The target is dihydrofolate reductase from Bacilli.

Target sequence: MLIALWAQDQKGLIGADGTLPWHLPNDLKFFKEQTINNTIIMGRKTFEGMGKRLLPQRTTIVLTSDPHYQANGALVMHDREEILAYVKQQEHPVFLTGGAGVFEAMIDDCDQLYRTVIAAEFNGDVYFPEIDWTQWKLDHVIDGIVDEKNRYPHQFEFYHRK

Starting minibinder: EKEITEEDIEFFKFLKRAKKKMKSKGIDEKLIELTLEILIKFYENGLYVKEYKYFYKYITSLNKKELNDFLALFVFYYIDR

This is the structural model for those sequences.
């Protein structure tokens, strides 16, 4: 099961100047809850930006075209075919976690979408790739709780491919 | 010429306290550096001006392993988007 997992504002914005333009602890918690004890896929740039650090209690795949790349403690994969072969062997979810280039490369291969929509508009420069929404059915939505620490209305949307 | 505000002083005090707390709990220098960079970006973008007390209180409540795990997730979630 390959699942794309991301957060965006109302216009599809997912980033600003190498970071997120919002602070929303409920979405960080949601990300943790979905990915813990599962597999995550990230790009090489993201992995190196973390100092090649692994998130605990997850299997990490680094997607890179470099055939000689080494990532101690992570699986290195070089194309969509390798990733799809891995996904077929797993009994647990495999999450695409970004960045934008990884989403662009593999969004069409996903079985499900987990999208956080923040009911606000932010300034930024990175947007989620175009999605043909006619291929997707909304299963359900969970309303996020707004409080002192989570100041933006937000919803967690769950889709499956028709 | 940019003047230093009272808010700037309070934020800088928070960064110093947070850095010291993370060091005292044994968090490695690279993870501390990445964490502080994100907090600085939050401040520069006006995202986190009044929530510093919650962040500091939370990291203070964690043992070394819990803090390391939280900071790794925190950095990953906010980096390179």
């Amino acid at each position: 099961m390959l699942i794309a997992l991301w957060a965006q504002d109302q216009k599809g914005l997912i980033g600003a100047d190498g970071t997120l333009p919002w602070h929303l602890p409920n979405d960080l918690k949601f990300f943790k809850e979905q990915t813990i004890n599962n597999t995550i896929i990230m790009g090489r740039k993201t992995f190196e930006g973390m100092g090649k650090r692994l998130l605990p209690q997850r299997t990490t795949i680094v997607l890179t075209s470099d055939p000689h790349y080494q990532a101690n403690g992570a699986l290195v994969m070089h194309d969509r075919e390798e990733i799809l072969a891995y996904v077929k062997q797993q009994e647990h979810p495999v999450f695409l976690t970004g960045g934008a280039g990884v989403f662009e490369a593999m969004i069409d291969d996903c079985d499900q979408l987990y999208r956080t929509v923040i009911a606000a508009e932010f300034n930024g420069d990175v947007y989620f790739p175009e999605i043909d929404w006619t291929q997707w059915k909304l299963d359900h939505v969970i309303d996020g709780i707004v409080d002192e620490k989570n100041r933006y209305p937000h919803q967690f949307e769950f889709y499956h491919r028709k | 010429e940019k003047e230093i505000t009272e808010e700037d002083i309070e934020f800088f005090k928070f960064l110093k306290r947070a850095k010291k707390k993370m060091k005292s709990k044994g968090i490695d220098e690279k993870l501390i550096e990445l964490t502080l960079e994100i907090l600085i970006k939050f401040y520069e973008n006006g995202l986190y001006v009044k929530e510093y007390k919650y962040f500091y209180k939370y990291i203070t409540s964690l043992n070394k392993k819990e803090l390391n795990d939280f900071l790794a997730l925190f950095v990953f979630y906010y980096i390179d988007r």

Every structure and binding effect described here comes from prediction rather than measurement.

## Variant 1

Problem: Binder Tyr54 hydrogen-bonds to target Glu148 and touches Lys149; binder Ile79 rests against target Gly49 and Met50. Do Tyr54Phe and Ile79Leu improve recognition?

Solution: No, predicted recognition is about the same, so the starting design remains our reference. Phe54 keeps Lys149 and Leu79 keeps Met50, suggesting that the lost hydrogen bond matters little.

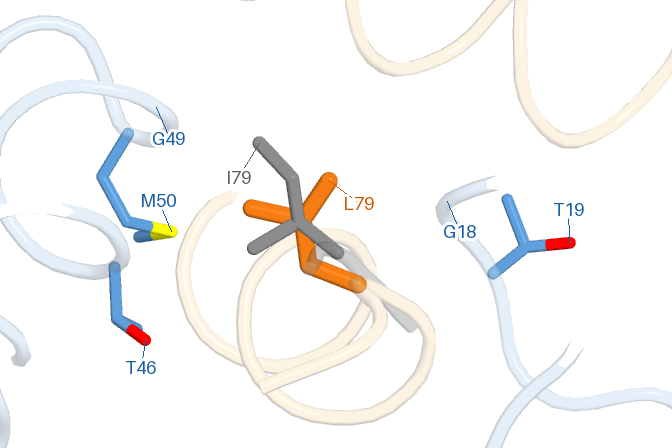
Ile79Leu, with the old side chain gray, the new one orange, and target residues including Gly49 and Met50 blue. These views use one predicted model apiece and draw its polar contacts as dashes; only those that persist from model to model count as bonds in the text.

## Variant 2

Problem: Binder Leu34, in helix 2, touches target Met50. Does binding survive Leu34Trp together with Tyr54Gly, beside target Glu148 and Lys149?

Solution: No, predicted binding weakens. Trp34 adds target Gly51, but Gly54 makes no lasting contact. Glycine may loosen helix 3, though either substitution could be responsible.

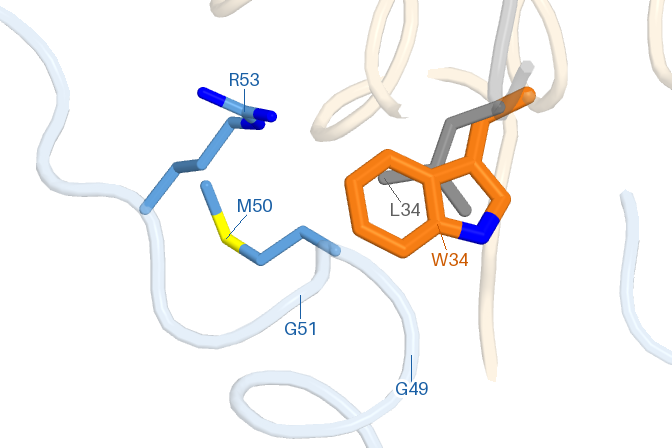
Leu34Trp beside target Met50 and Gly51.

## Variant 3

Problem: Binder Lys41 hydrogen-bonds to the target's Asp17 backbone and touches Thr19; binder Phe76 sits among target Phe31, Met42, Thr46, Met50, Leu55 and Thr97. Before we order Lys41Asn with Phe76Met, does the pair hurt binding?

Solution: Yes, predicted binding suffers greatly. Asn41 only grazes Thr19, while Met76 keeps the pocket except Thr97. The lost hydrogen bond, the missing ring or both may explain this.

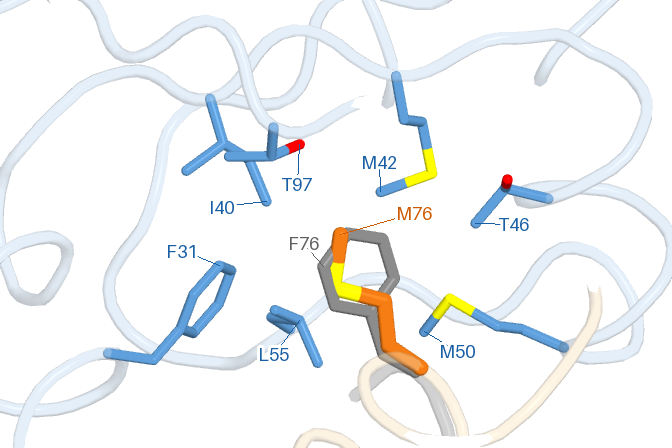
Phe76Met among target Phe31, Met42, Met50 and Leu55.

## Variant 4

Problem: In binder helix 4, Leu73 touches target Leu28, Phe31 and Lys32, and Ile79 touches target Gly49 and Met50. Is Leu73Phe with Ile79His worth synthesizing for tighter binding?

Solution: No, it is predicted to bind worse. Phe73 additionally reaches target Leu55 and Arg58, while His79 trades Met50 for target Thr46. Either extra bulk at 73 or polarity at 79 may be unwelcome.

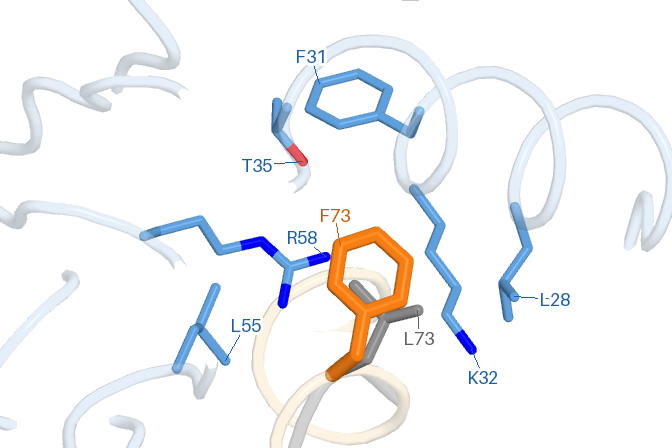
Leu73Phe near target Leu28, Phe31 and Arg58.

## Variant 5

Problem: Binder Lys30 brushes target Arg53; binder Asp80 salt-bridges to target Lys45 and shares a backbone hydrogen bond with Gly18. Do Lys30Glu and Asp80Asn improve recognition?

Solution: Yes, predicted recognition improves, and this becomes the reference. Glu30 forms a salt bridge with Arg53, and Asn80 hydrogen-bonds to target Thr46 and the backbone of Thr97 and Gly99. Charge pairing could help, as could an amide that donates hydrogen bonds where a carboxylate cannot.

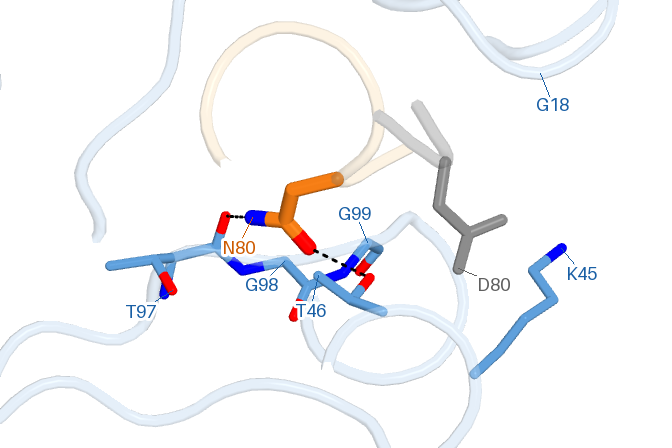
Asp80Asn near target Lys45, Thr46, Thr97 and Gly99.

## Variant 6

Problem: Binder loop residue Tyr48 has no stable target contact in this reference. Does binding survive Tyr48Asp intact?

Solution: Yes, predicted binding holds, and the reference stays. Asp48 only skims target Arg151, probably too loosely for their opposite charges to matter.

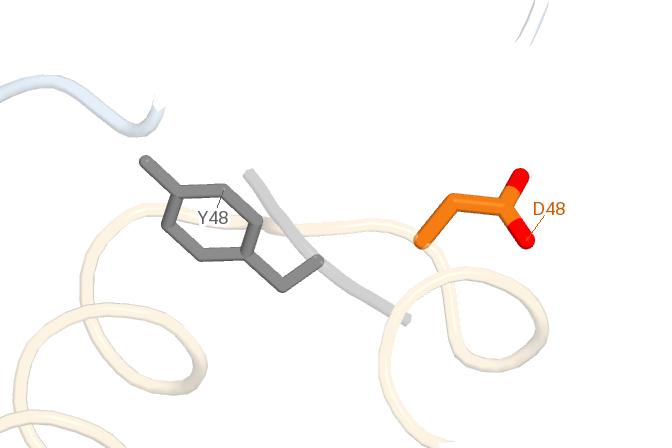
Tyr48Asp, with the old binder overlaid on the new pose and no target residue near enough to draw.

## Variant 7

Problem: Binder Glu30 pairs with target Arg53, while binder Tyr48 lacks a steady partner. Before we order Glu30Lys with Tyr48Asp, do they hurt binding?

Solution: No, the prediction is essentially neutral, and neither is kept. Lys30 gives up the salt bridge and Asp48 again skims target Arg151. Since Tyr48Asp alone is neutral, that bridge appears dispensable.

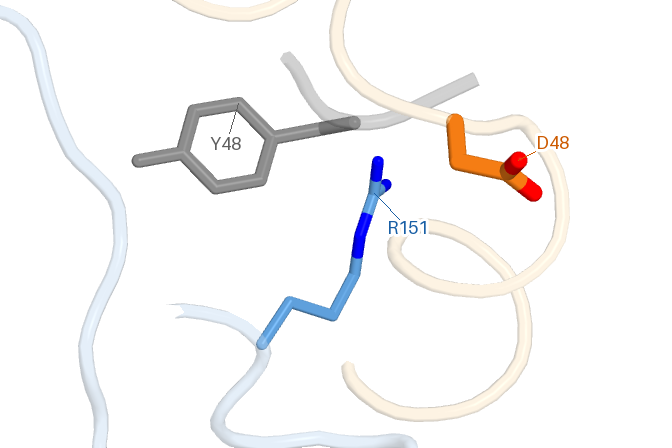
Tyr48Asp near target Arg151, with the old binder overlaid on the new pose.

## Variant 8

Problem: Binder Phe42, in helix 2, leans on target His23. Is Phe42Gln worth making for tighter binding?

Solution: Yes, predicted binding improves, giving a new reference. Gln42 hydrogen-bonds to the target backbone at Leu20, Trp22 and His23. Its amide probably satisfies polar groups on this loop that a phenyl ring cannot.

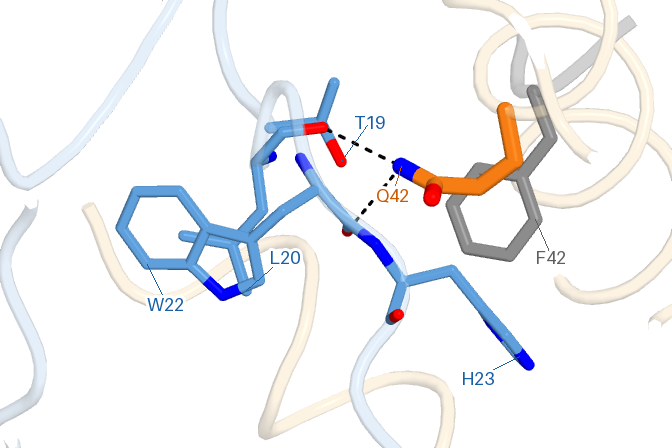
Phe42Gln beside target Leu20, Trp22 and His23.

## Variant 9

Problem: Binder Tyr48 now hydrogen-bonds to target Arg151, and binder Leu73 touches target Leu28, Phe31, Lys32 and Leu55. Do Tyr48Lys and Leu73Asp improve recognition?

Solution: Yes, modelled recognition improves, and both enter the reference. Lys48 lies against Arg151, while Asp73 exchanges hydrophobic packing for a salt bridge with target Arg58. That pairing plausibly helps, but neither substitution is tested alone.

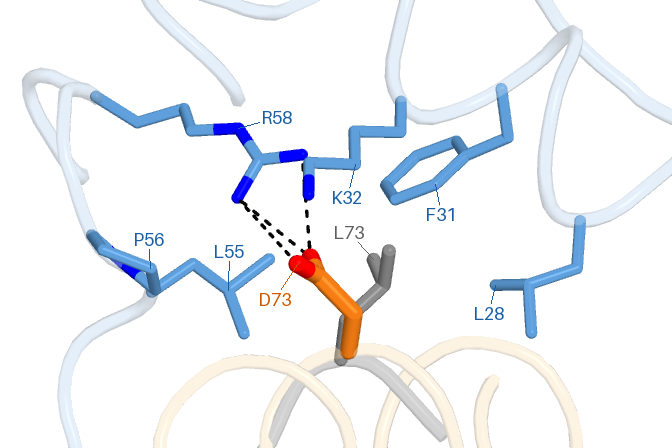
Leu73Asp near target Phe31, Lys32 and Arg58.

## Variant 10

Problem: Binder Leu34 still contacts target Met50. Does binding survive Leu34Tyr intact?

Solution: Yes, computed binding is about the same, so Leu34 stays. Tyr34 spreads over target Gly49, Met50 and Gly51, a surface that apparently tolerates a ring without rewarding it.

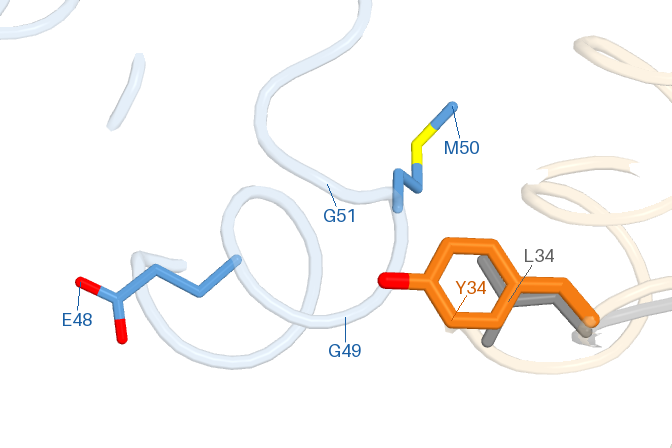
Leu34Tyr beside target Gly49, Met50 and Gly51.

## Variant 11

Problem: Binder Asn80 hydrogen-bonds to target Thr46, Thr97 and Gly99. Before Asn80Asp goes on the order sheet, does it hurt binding?

Solution: No, it is predicted to be essentially neutral; Asn80 stays. Asp80 returns to its backbone bond with target Gly18. Each substitution from variant 5 has now been reversed without clear cost, so the contacts leave that gain unexplained.

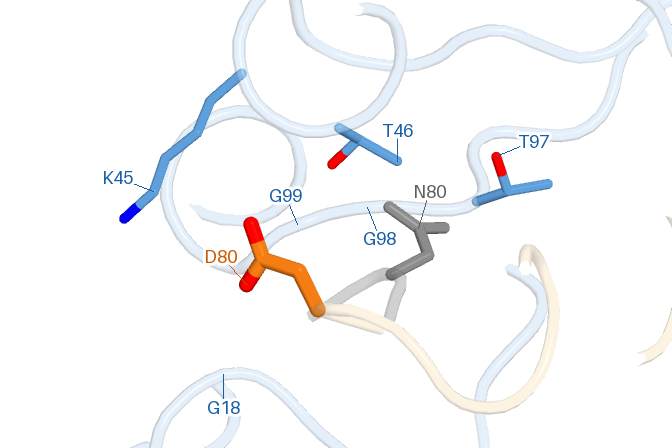
Asn80Asp near target Gly18, Thr46 and Thr97.

## Variant 12

Problem: Binder Glu51 salt-bridges to target Arg151; binder Tyr78 nestles against target Leu20, Trp22 and His23 and hydrogen-bonds to the Leu24 backbone. Is Glu51Lys with Tyr78Arg worth synthesizing?

Solution: No, it is expected to bind far worse. Lys51 loses the bridge, and Arg78 makes only a backbone hydrogen bond to target Thr19. Repulsion from Arg151 and lost aromatic packing may both contribute.

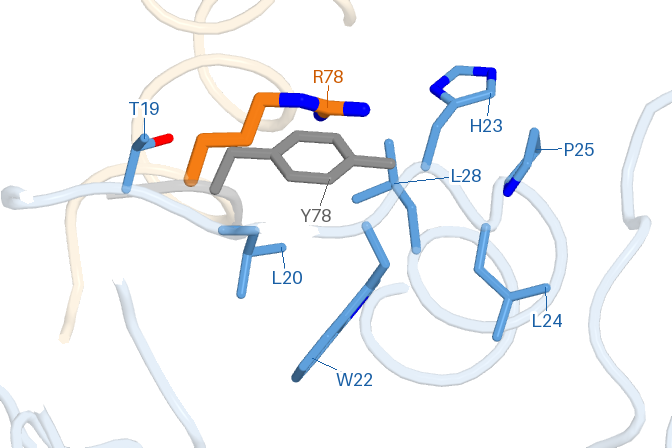
Tyr78Arg among target Leu20, Trp22, His23 and Leu24.

## Variant 13

Problem: Binder Asn45 touches target Pro21, and binder Ala72 just reaches target Met50, Leu54 and Leu55. Do Asn45Trp and Ala72Lys improve recognition?

Solution: No, predicted recognition worsens sharply. Trp45 meets target Ala16, Asp17, Asn123 and Gly124, and Lys72 lies against the like-charged target Arg53. The larger side chains may shift the binder, since some contacts with target Glu148 and Arg151 vanish.

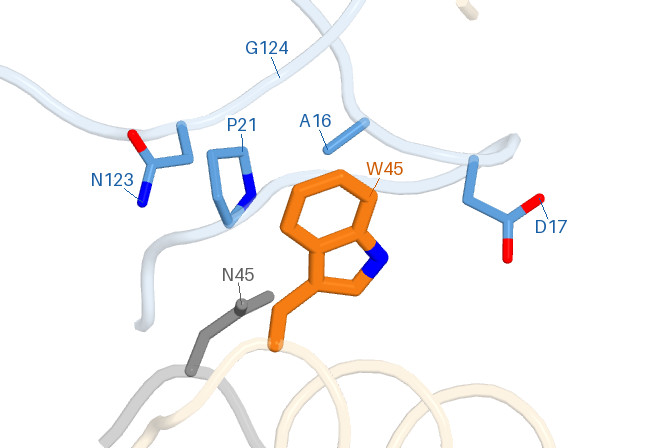
Asn45Trp near target Asp17, Pro21 and Asn123.

## Variant 14

Problem: Binder Gly46, in a loop, makes a backbone hydrogen bond to target Arg151. Does binding survive Gly46Ala intact?

Solution: No, modelled binding weakens. Ala46 keeps the bond, but binder Lys50 loses its salt bridge with target Glu148. The loop may need a backbone shape that glycine adopts more easily.

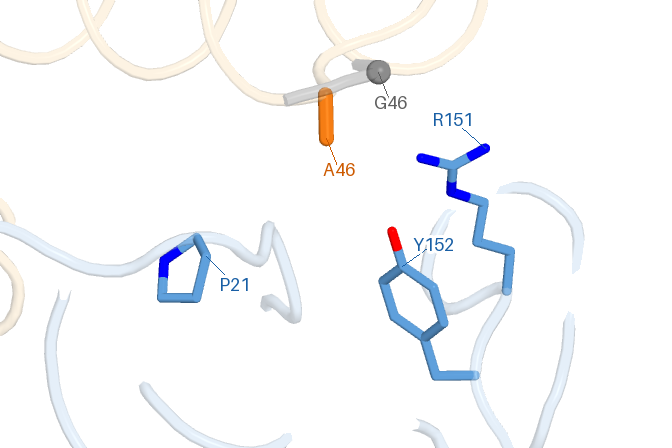
Gly46Ala near target Pro21, Arg151 and Tyr152.

## Variant 15

Problem: Binder Asp73 pairs with target Arg58; binder Tyr77 fits among target Leu20, Leu28 and Phe31 and hydrogen-bonds to Trp22 and Asp27. Before we order Asp73Lys with Tyr77Ile, do they hurt binding?

Solution: Yes, predicted binding suffers severely. The variant cannot be placed reliably, so its contacts are unknown. Lysine might repel Arg58, and isoleucine lacks tyrosine's ring and hydroxyl.

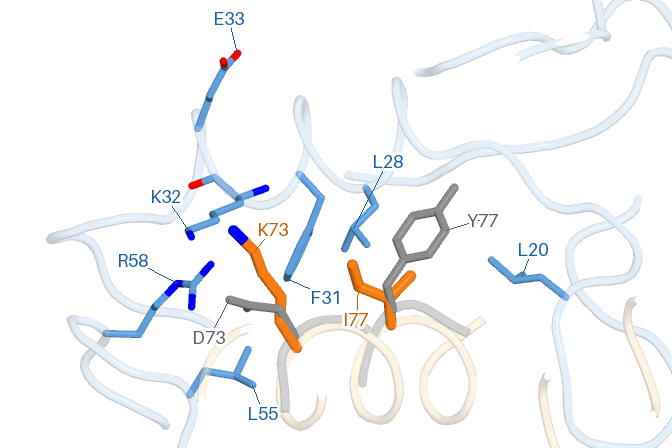
Tyr77Ile and Asp73Lys, overlaid on the earlier design's pose, near target Leu28, Phe31 and Arg58.

## Variant 16

Problem: Binder Gln42 now touches and hydrogen-bonds to target His23. Is Gln42Phe worth synthesizing for tighter binding?

Solution: No, it is predicted to bind worse. Phe42 contacts target Trp22 and His23 without hydrogen bonding, and binder Tyr77 loses its bond to Trp22. As in variant 8, an amide seems to suit this loop better.

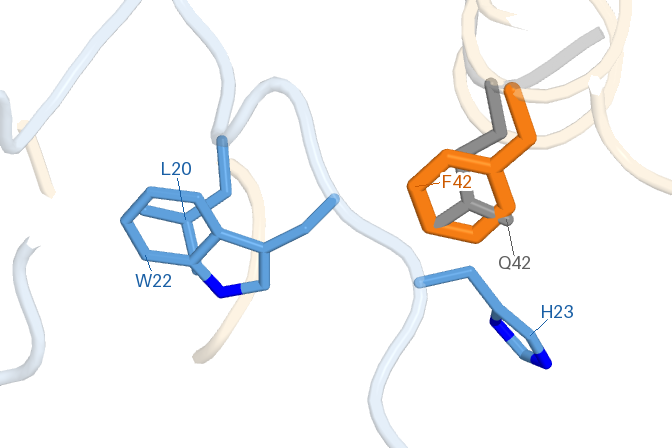
Gln42Phe beside target Leu20, Trp22 and His23.

## What the target wants

The best design is variant 9, carrying Lys30Glu, Phe42Gln, Tyr48Lys, Leu73Asp and Asp80Asn. It is predicted to bind far better than the start, with a confidently modelled interface.

Final sequence: EKEITEEDIEFFKFLKRAKKKMKSKGIDEELIELTLEILIKQYENGLKVKEYKYFYKYITSLNKKELNDFLADFVFYYINR

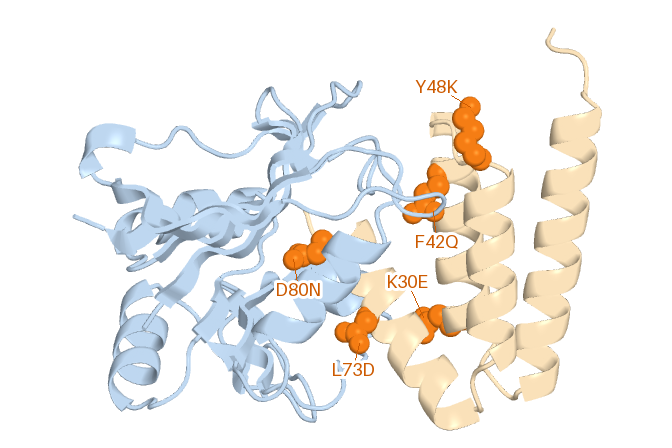
The final complex, with the target pale blue, the binder pale orange, and side chains that differ from the start as orange spheres.

The predictions favor aromatic side chains on binder helix 4: Phe76 in the pocket around target Phe31 and Met50, Tyr77 bonding to target Asp27, and Tyr78 against the target's His23 loop. The large losses supporting this all come from paired substitutions.

Single substitutions give clearer evidence, favoring glutamine over phenylalanine at binder position 42 and glycine over alanine at 46. Acidic binder residues 51 and 73 appear to suit target Arg151 and Arg58, and binder Lys41 may help beside target Asp17. Binder positions 30, 34, 48, 54, 79 and 80 each tolerate some change.

The predictions argue against stripping the central aromatic rings, placing lysine at binder positions 51, 72 or 73 near target arginines, or adding bulk merely to touch more of the target.